# Substitutions in a nanobody designed against ribosomal protein uS17

Target, bacterial small ribosomal subunit protein uS17: MANEQQTQKTQRGRRKERIGVVVSNKMDKTITVAVERLVKHPLYGKYIKRTTKLMAHDEHNEANEGDVVRIMETRPLSKHKRWRLVEIIERAKKIQREETP

Starting nanobody: QVQLQESGGGLVQPGGSLRLSCAASGFTFGGYYMSWVRQAPGEGREWVSSIFRYTGAAYYADSVKGRFTIARDNVKNTLYLLMDSLKSDDTAVYYCARFSFRERRYSWGQGTQVTVSS

Backbone model:
């Protein structure tokens, strides 16, 4: 309900997308992404907030801890990896000193 | 205008503790994903910790896990970083950062210096 909708620019597929923060990239080609969701309570009808960790494939080891990323549901790539990195929205490590033109 | 102002840095001995604060203004603080990021001399910026806007769930880089605690006070519009068991490797400028999903970018504070030295 209170989530951002800016990531729905492409044609809708059947695969789900999530936005979250990379909290681990220790494994080769694998990131752990923490995602916050609002879920409706089945009994009271009130929204409750849930956080979950999702494992996603990062083919080129591009994402670093703290990056905000978009991941997409995919066929299982391993026993726990059912998501794939599709975009690094913003890096936490903006490494270079900024020079404005 | 978004403003983030860090404070609470200083000189401490190894094993010491500090509490950093980030006073936020110019936006609705409780609706934003907040982070701490640090930059050591001669290095790029390194993510330290993040806290989610709704659940308050907190995540940490492995290098600080178990020693640092991120917290937020949405009444005071303040983000905190409680640092225990400080090591010389923790010496850095610490920045408060707000992520905007709409603008798809971080906004940064000015930073506060933490120096861990014997």
């Amino acid at each position: 309900m209170a989530n951002e909708q800016q990531t729905q620019k492409t044609q809708r597929g059947r695969r789900k997308e999530r936005i979250g923060v990379v909290v681990s990239n220790k494994m080769d080609k694998t990131i752990t992404v923490a995602v916050e969701r609002l879920v409706k309570h089945p009994l009271y009808g009130k929204y409750i907030k849930r956080t979950t960790k999702l494992m996603a494939h990062d083919e080129h080891n591009e994402a670093n801890e703290g990056d905000v990323v978009r991941i997409m549901e995919t066929r299982p790539l391993s026993k726990h990896k059912r998501w794939r990195l599709v975009e690094i929205i913003e890096r936490a490590k903006k490494i270079q000193r900024e020079e404005t033109p | 205008q978004v403003q983030l102002q860090e404070s609470g840095g200083g000189l401490v001995q190894p094993g010491g503790s500090l509490r950093l604060s980030c006073a936020a203004s110019g936006f609705t603080f409780g609706g934003y994903y907040m982070s701490w990021v640090r930059q050591a001399p001669g290095e790029g910026r390194e993510w330290v910790s993040s806290i989610f806007r709704y659940t308050g769930a907190a995540y940490y880089a492995d290098s600080v896990k178990g020693r640092f605690t991120i917290a937020r006070d949405n009444v005071k519009n303040t983000l905190y970083l409680l640092m225990d068991s400080l090591k010389s490797d923790d010496t850095a400028v610490y920045y408060c950062a707000r992520f905007s999903f709409r603008e798809r970018r971080y906004s940064w504070g000015q930073g506060t210096q933490v120096t861990v030295s014997s």

The site lies across the target's strands and neighbouring loops. The binder's CDR2 meets target Glu36 and Thr51, while its CDR3 covers target Ile19, Val68 and Ile89. Numbering is sequential along each chain, without an antibody scheme.

Nothing was assayed: all structures and effects on binding are a model's predictions. Each variant is made from, and compared with, the running best, initially the starting nanobody.

## Variant 1

What does p.Ser50Arg + p.Phe52Trp + p.Tyr54Ile + p.Arg102Asn do?

Prediction: The effect is negative, and the binder cannot be placed reliably. Larger side chains at binder positions 50 and 52 may crowd the surface around target Val21, though no substitution is isolated.

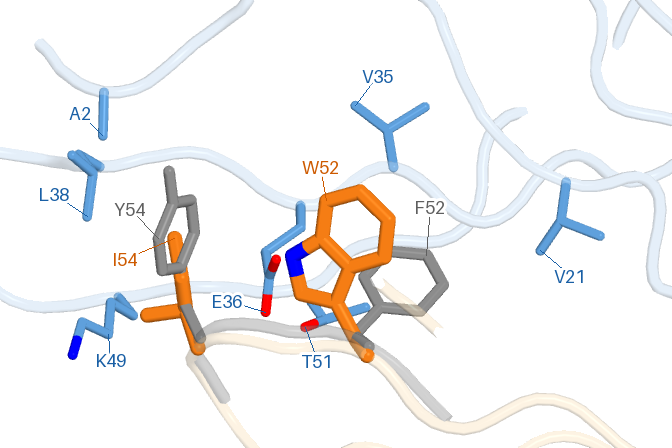
Binder p.Phe52Trp + p.Tyr54Ile on the earlier pose, with old side chains gray, new ones orange, and target residues including Val21, Glu36 and Lys49 blue. Each close-up shows one of several predicted models, with close polar atoms joined by dashes; the text counts only contacts that most of the models share.

## Variant 2

How does p.Ser50Arg + p.Thr55Ser + p.Arg102Lys + p.Arg105Lys fare?

Prediction: It is disfavored, with an uncertain binding mode. Binder Thr55 hydrogen-bonds to target Glu36 and Thr51; serine keeps the hydroxyl but loses a methyl group. The recurring binder Arg50 is another suspect.

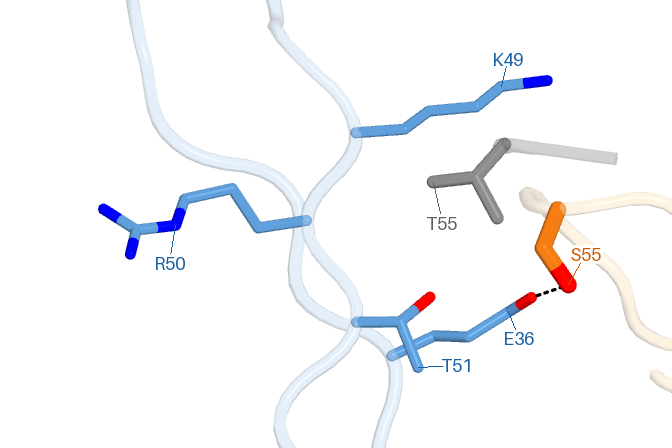
Binder p.Thr55Ser beside target Glu36 and Thr51.

## Variant 3

What follows from p.Tyr33Phe + p.Arg53Tyr + p.Tyr54Asn + p.Arg104Phe?

Prediction: Binding is predicted to be impaired, and no dependable complex emerges. Binder Arg53 and Arg104 form salt bridges with target Glu4 and Glu87, respectively, which neutral rings cannot replace.

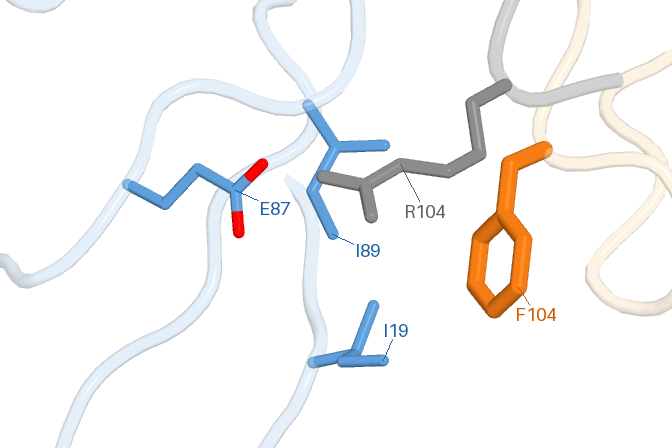
Binder p.Arg104Phe near target Ile19, Glu87 and Ile89.

## Variant 4

What does p.Tyr33Ile + p.Tyr54Leu + p.Tyr59Phe + p.Tyr106Phe do?

Prediction: The calculation strongly favors it, making it the running best. Binder position 106 gives up a hydrogen bond to the backbone of target Gly66, but gains a backbone hydrogen bond with target Glu90 and packing against Arg91 and Ala92. Binder Leu54 and Arg53 add backbone hydrogen bonds to target Lys49 and Glu36, respectively, while binder Ile33 and Phe59 keep their predecessors' partners. Nonpolar side chains may seat the binder more closely, but the credit belongs to the set.

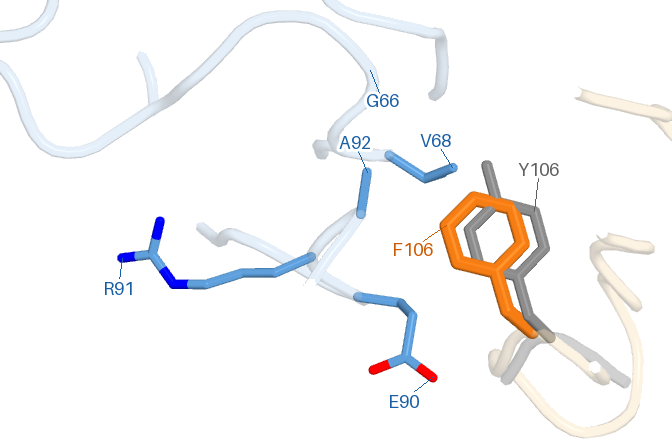
Binder p.Tyr106Phe among target Gly66, Val68, Glu90 and Ala92.

## Variant 5

What happens with p.Phe59Leu?

Prediction: The effect is strongly negative, leaving the binder's placement unresolved. Binder Phe59 spans target Val23, Ala34, Thr51 and Lys53. Leucine is also hydrophobic, so the ring's breadth probably matters.

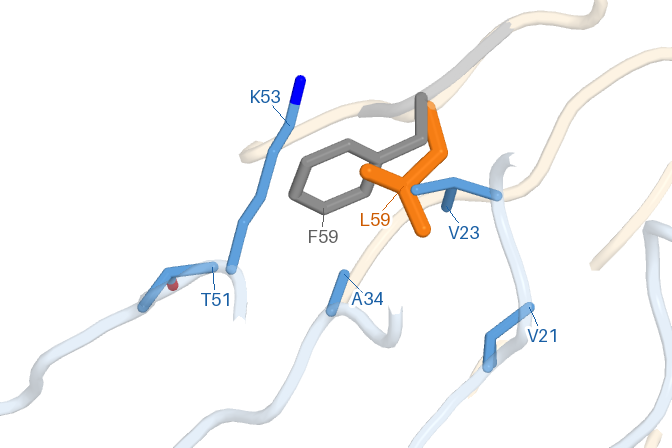
Binder p.Phe59Leu on the earlier pose, with target Val23, Ala34, Thr51 and Lys53.

## Variant 6

How does p.Phe106Val fare?

Prediction: It is disfavored. Valine still touches target Glu90, but loses the backbone hydrogen bond and the contacts with target Val68, Arg91 and Ala92. It seems too short for this patch.

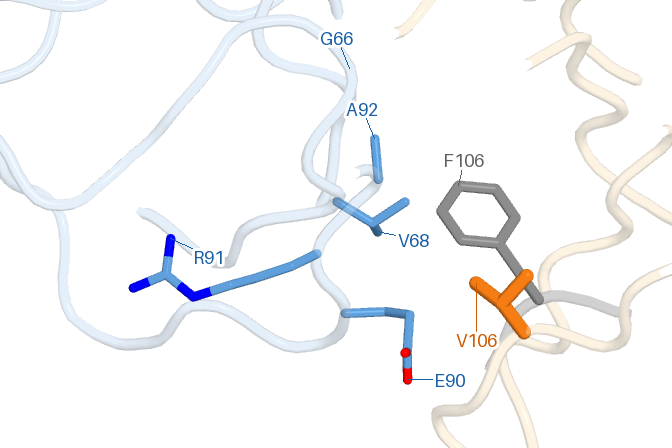
Binder p.Phe106Val with target Val68, Glu90, Arg91 and Ala92.

## Variant 7

What is the effect of p.Arg104Asp?

Prediction: It is predicted to impair binding greatly, and the modelled complex is unreliable. Binder Arg104 pairs with target Glu87 and rests against Ile89. Aspartate would shorten that reach and turn attraction into repulsion.

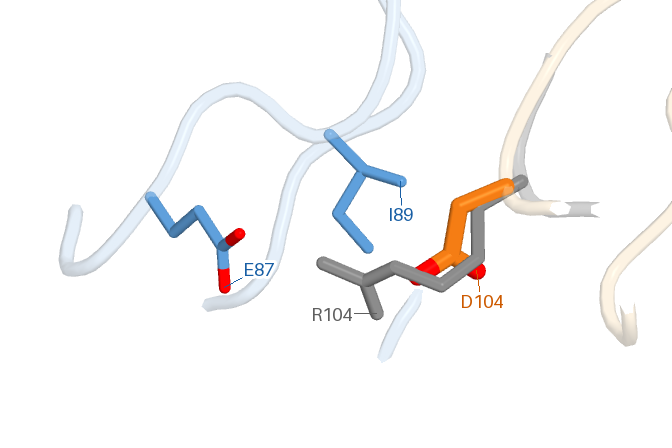
Binder p.Arg104Asp with target Glu87 and Ile89.

## Variant 8

What happens with p.Phe52Leu?

Prediction: It is predicted to improve binding and is carried forward. The phenylalanine touches target Val21, Ala34, Val35, Glu36 and Thr51, whereas leucine keeps only Glu36. The contacts do not explain the gain.

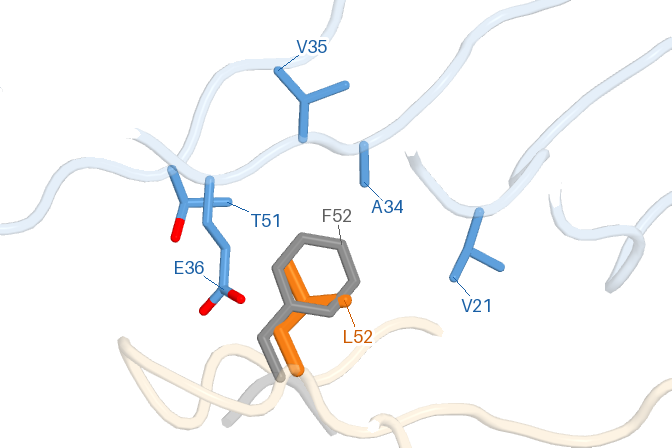
Binder p.Phe52Leu among target Val21, Ala34, Glu36 and Thr51.

## Variant 9

What follows from p.Leu52Phe + p.Thr55Val + p.Phe99Asp + p.Phe101Tyr?

Prediction: It is strongly disfavored, with no trustworthy placement. Binder Val55 lacks the hydroxyl that bonds to target Glu36 and Thr51, and binder Asp99 would put a charge against nonpolar target Val68 and Ile89. Either could contribute, as could undoing the previous gain.

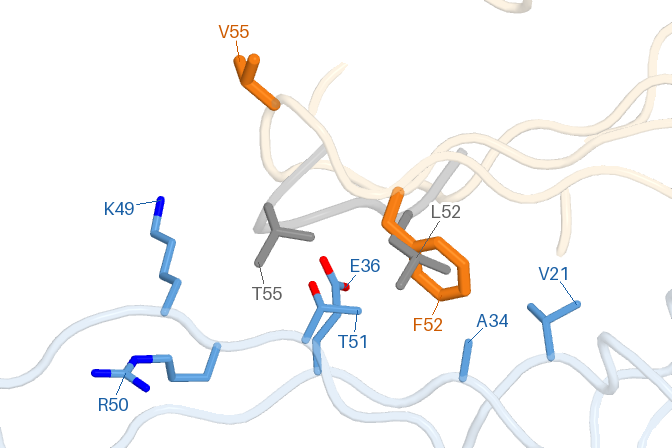
Binder p.Leu52Phe + p.Thr55Val on the earlier pose, near target Glu36 and Thr51.

## Variant 10

What does p.Phe101Met do?

Prediction: The effect is about neutral, so the running best stays. Both side chains touch target Ile19, suggesting that this contact needs no aromatic ring.

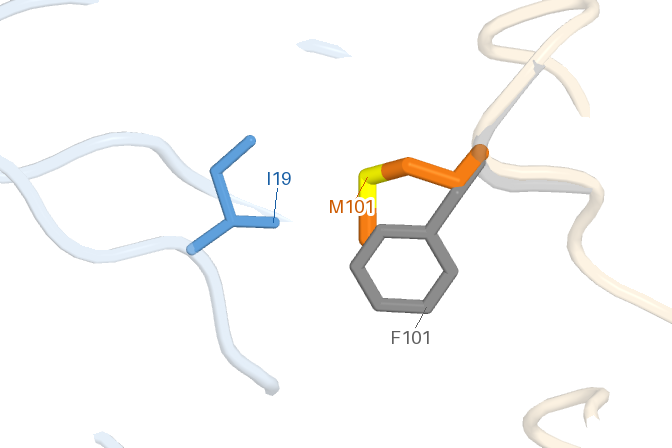
Binder p.Phe101Met beside target Ile19.

## Variant 11

How does p.Arg105Tyr fare?

Prediction: The calculation strongly disfavors it. Arginine and tyrosine both merely graze target Glu90, so direct contacts leave this large penalty unexplained.

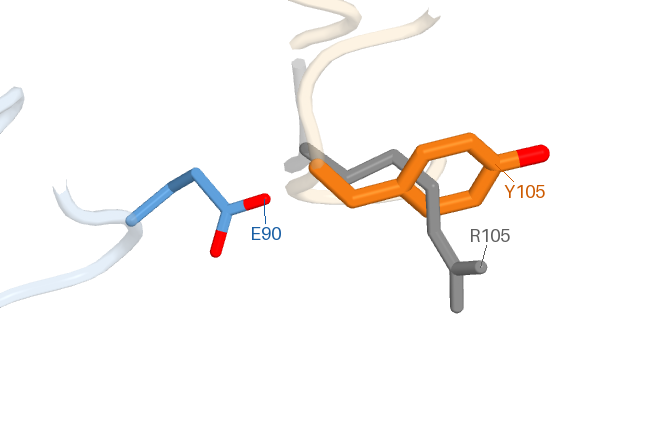
Binder p.Arg105Tyr near target Glu90.

## Variant 12

What comes of p.Ala57Tyr + p.Phe59Val + p.Phe99Leu?

Prediction: The effect is strongly negative, and the interface is undetermined. The binder loses the rings covering target Val23 and Val68, while adding bulk beside target Thr51. The result fits the sensitivity of binder position 59 in variant 5.

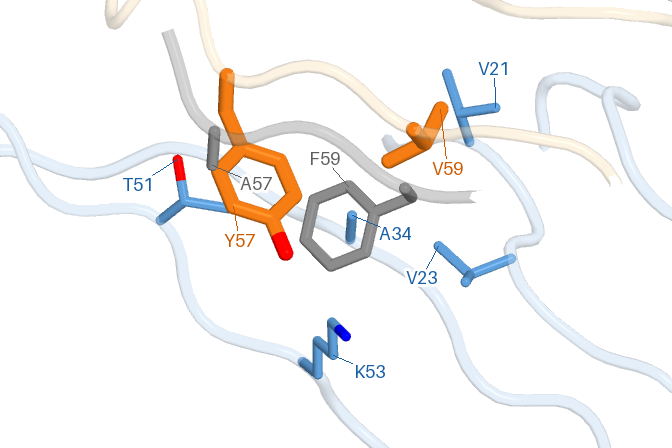
Binder p.Ala57Tyr + p.Phe59Val with target Val23, Ala34 and Thr51.

## Variant 13

What happens with p.Leu54Asn + p.Arg104Trp + p.Arg105Tyr?

Prediction: Modelled binding is greatly impaired, with no clear docking position. Tryptophan cannot keep the salt bridge to target Glu87, and binder Tyr105 is already disfavored alone.

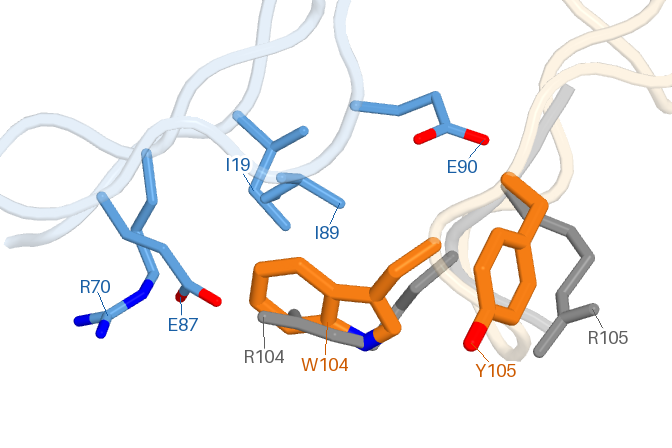
Binder p.Arg104Trp + p.Arg105Tyr on the earlier pose, near target Glu87, Ile89 and Glu90.

## Variant 14

What does p.Gly56His + p.Phe59Leu + p.Phe101Trp + p.Arg104Gly do?

Prediction: It is strongly disfavored, and its geometry is uncertain. Binder Leu59 is costly by itself, and binder Gly104 has no side chain to reach target Glu87 or Ile89.

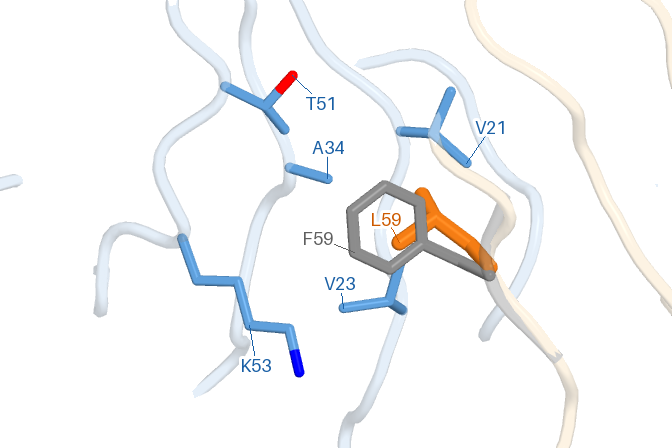
Binder p.Phe59Leu on the earlier pose, among target Val23, Ala34 and Lys53.

## Variant 15

How does p.Ile33Pro + p.Ser50His + p.Thr55Asn + p.Phe99Leu fare?

Prediction: The effect is strongly negative, and the new contacts cannot be read reliably. Proline may distort the binder beside target Val21, and asparagine may not reproduce threonine's hydrogen bonds to target Glu36 and Thr51.

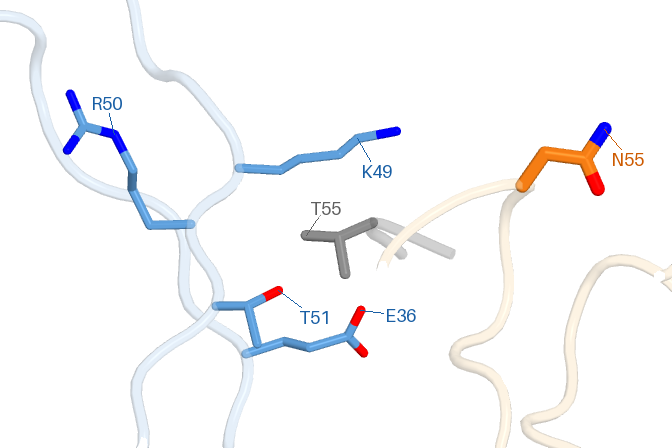
Binder p.Thr55Asn on the earlier pose, beside target Glu36 and Thr51.

## Variant 16

What follows from p.Leu52Met + p.Leu54Tyr + p.Phe59Tyr + p.Phe106Met?

Prediction: The calculation disfavors it. Both restored tyrosines keep the existing contacts, and binder Met52 adds one with target Val35. Binder Met106 holds target Glu90 but loses Val68, Arg91 and Ala92, a plausible cause given variant 6.

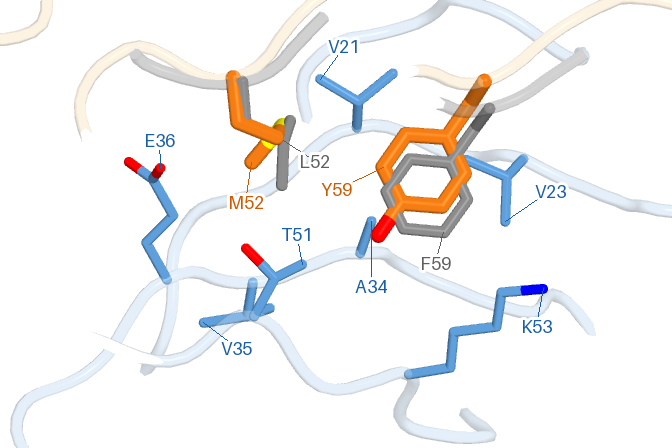
Binder p.Leu52Met + p.Phe59Tyr with target Val23, Val35, Glu36 and Lys53.

## Variant 17

What comes of p.Leu54Lys + p.Ala57Gly + p.Arg104Asn + p.Phe106Ala?

Prediction: It is predicted to impair binding severely, and yields no convincing complex. The binder loses both its charged partner for target Glu87 and its ring against target Ala92. Binder Lys54 might also repel target Lys49.

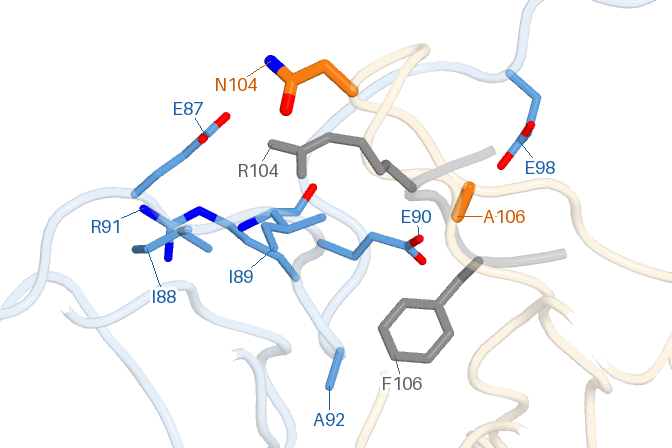
Binder p.Arg104Asn + p.Phe106Ala with target Glu87, Ile89, Glu90 and Ala92.

## Variant 18

What is the effect of p.Leu52Thr + p.Thr55Val + p.Arg104Ile?

Prediction: It is strongly negative, with the binder's orientation in doubt. Valine and isoleucine can offer packing, but not side-chain hydrogen bonds to target Glu36 and Thr51 or a salt bridge to Glu87.

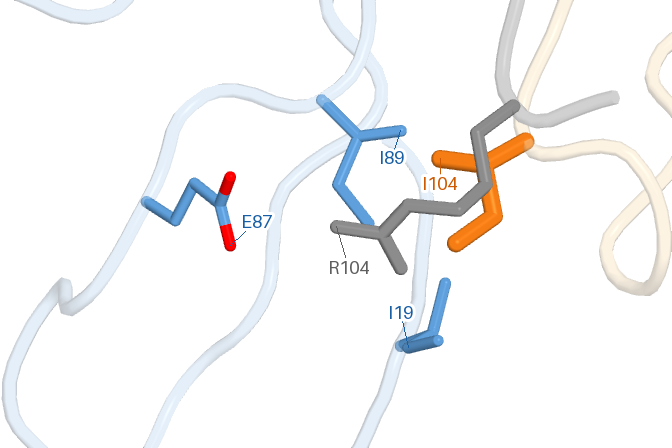
Binder p.Arg104Ile near target Ile19, Glu87 and Ile89.

## Variant 19

How does p.Gly30Asp + p.Arg53Pro + p.Phe101Met fare?

Prediction: The effect is positive, and this becomes the running best. Binder Pro53 trades a backbone hydrogen bond to target Glu36 for packing against it, and may stiffen CDR2. Binder Met101 reaches target Ile89 as well as Ile19, while binder Asp30 makes no lasting contact. Since p.Phe101Met alone is neutral, the gain probably involves its companions.

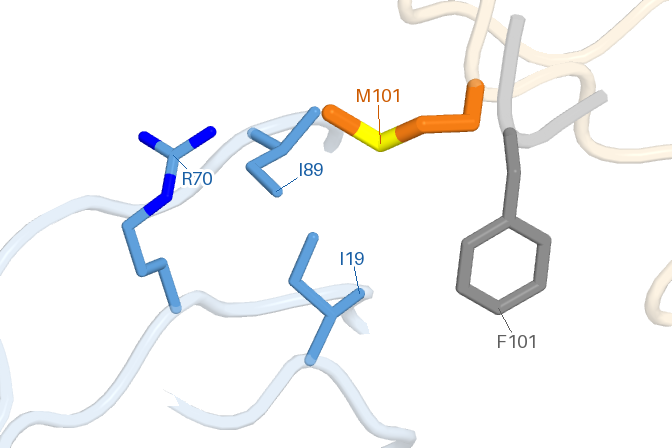
Binder p.Phe101Met among target Ile19, Arg70 and Ile89.

## Which design is best overall?

Variant 19, which inherits the substitutions of variants 4 and 8, is strongly favored over the start, and its interface is modelled with confidence.

Final nanobody: QVQLQESGGGLVQPGGSLRLSCAASGFTFDGYIMSWVRQAPGEGREWVSSILPLTGAAFYADSVKGRFTIARDNVKNTLYLLMDSLKSDDTAVYYCARFSMRERRFSWGQGTQVTVSS

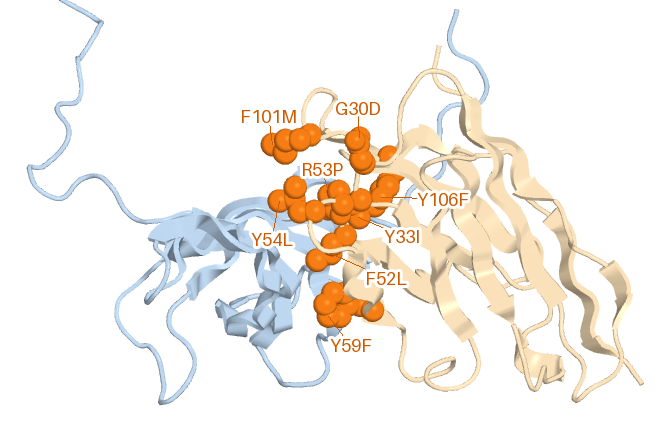
The final complex, with the target pale blue, the binder pale orange, and side chains that differ from the start as orange spheres.

## What does this target want from a binder?

The predictions favor broad hydrophobic rings at two binder positions: Phe59 over target Val23 and Ala34, and Phe106 against target Val68 and Glu90 to Ala92. Binder Trp47 and Phe99 add packing, though neither is varied alone. Elsewhere rings seem unnecessary: leucine is favored over phenylalanine at binder position 52, methionine serves at 101, and Ile33, Pro53 and Leu54 are favored within combinations.

Polar partners complete the modelled interface. Binder Arg104 pairs with target Glu87, and binder Thr55 hydrogen-bonds to target Glu36 and Thr51. Every variant replacing either is disfavored, although Thr55 changes only alongside other residues.

The predictions argue against shrinking binder positions 59 or 106, removing the positive charge at 104, or placing tyrosine at 105. More tentatively, they also disfavor bulky side chains at binder position 50.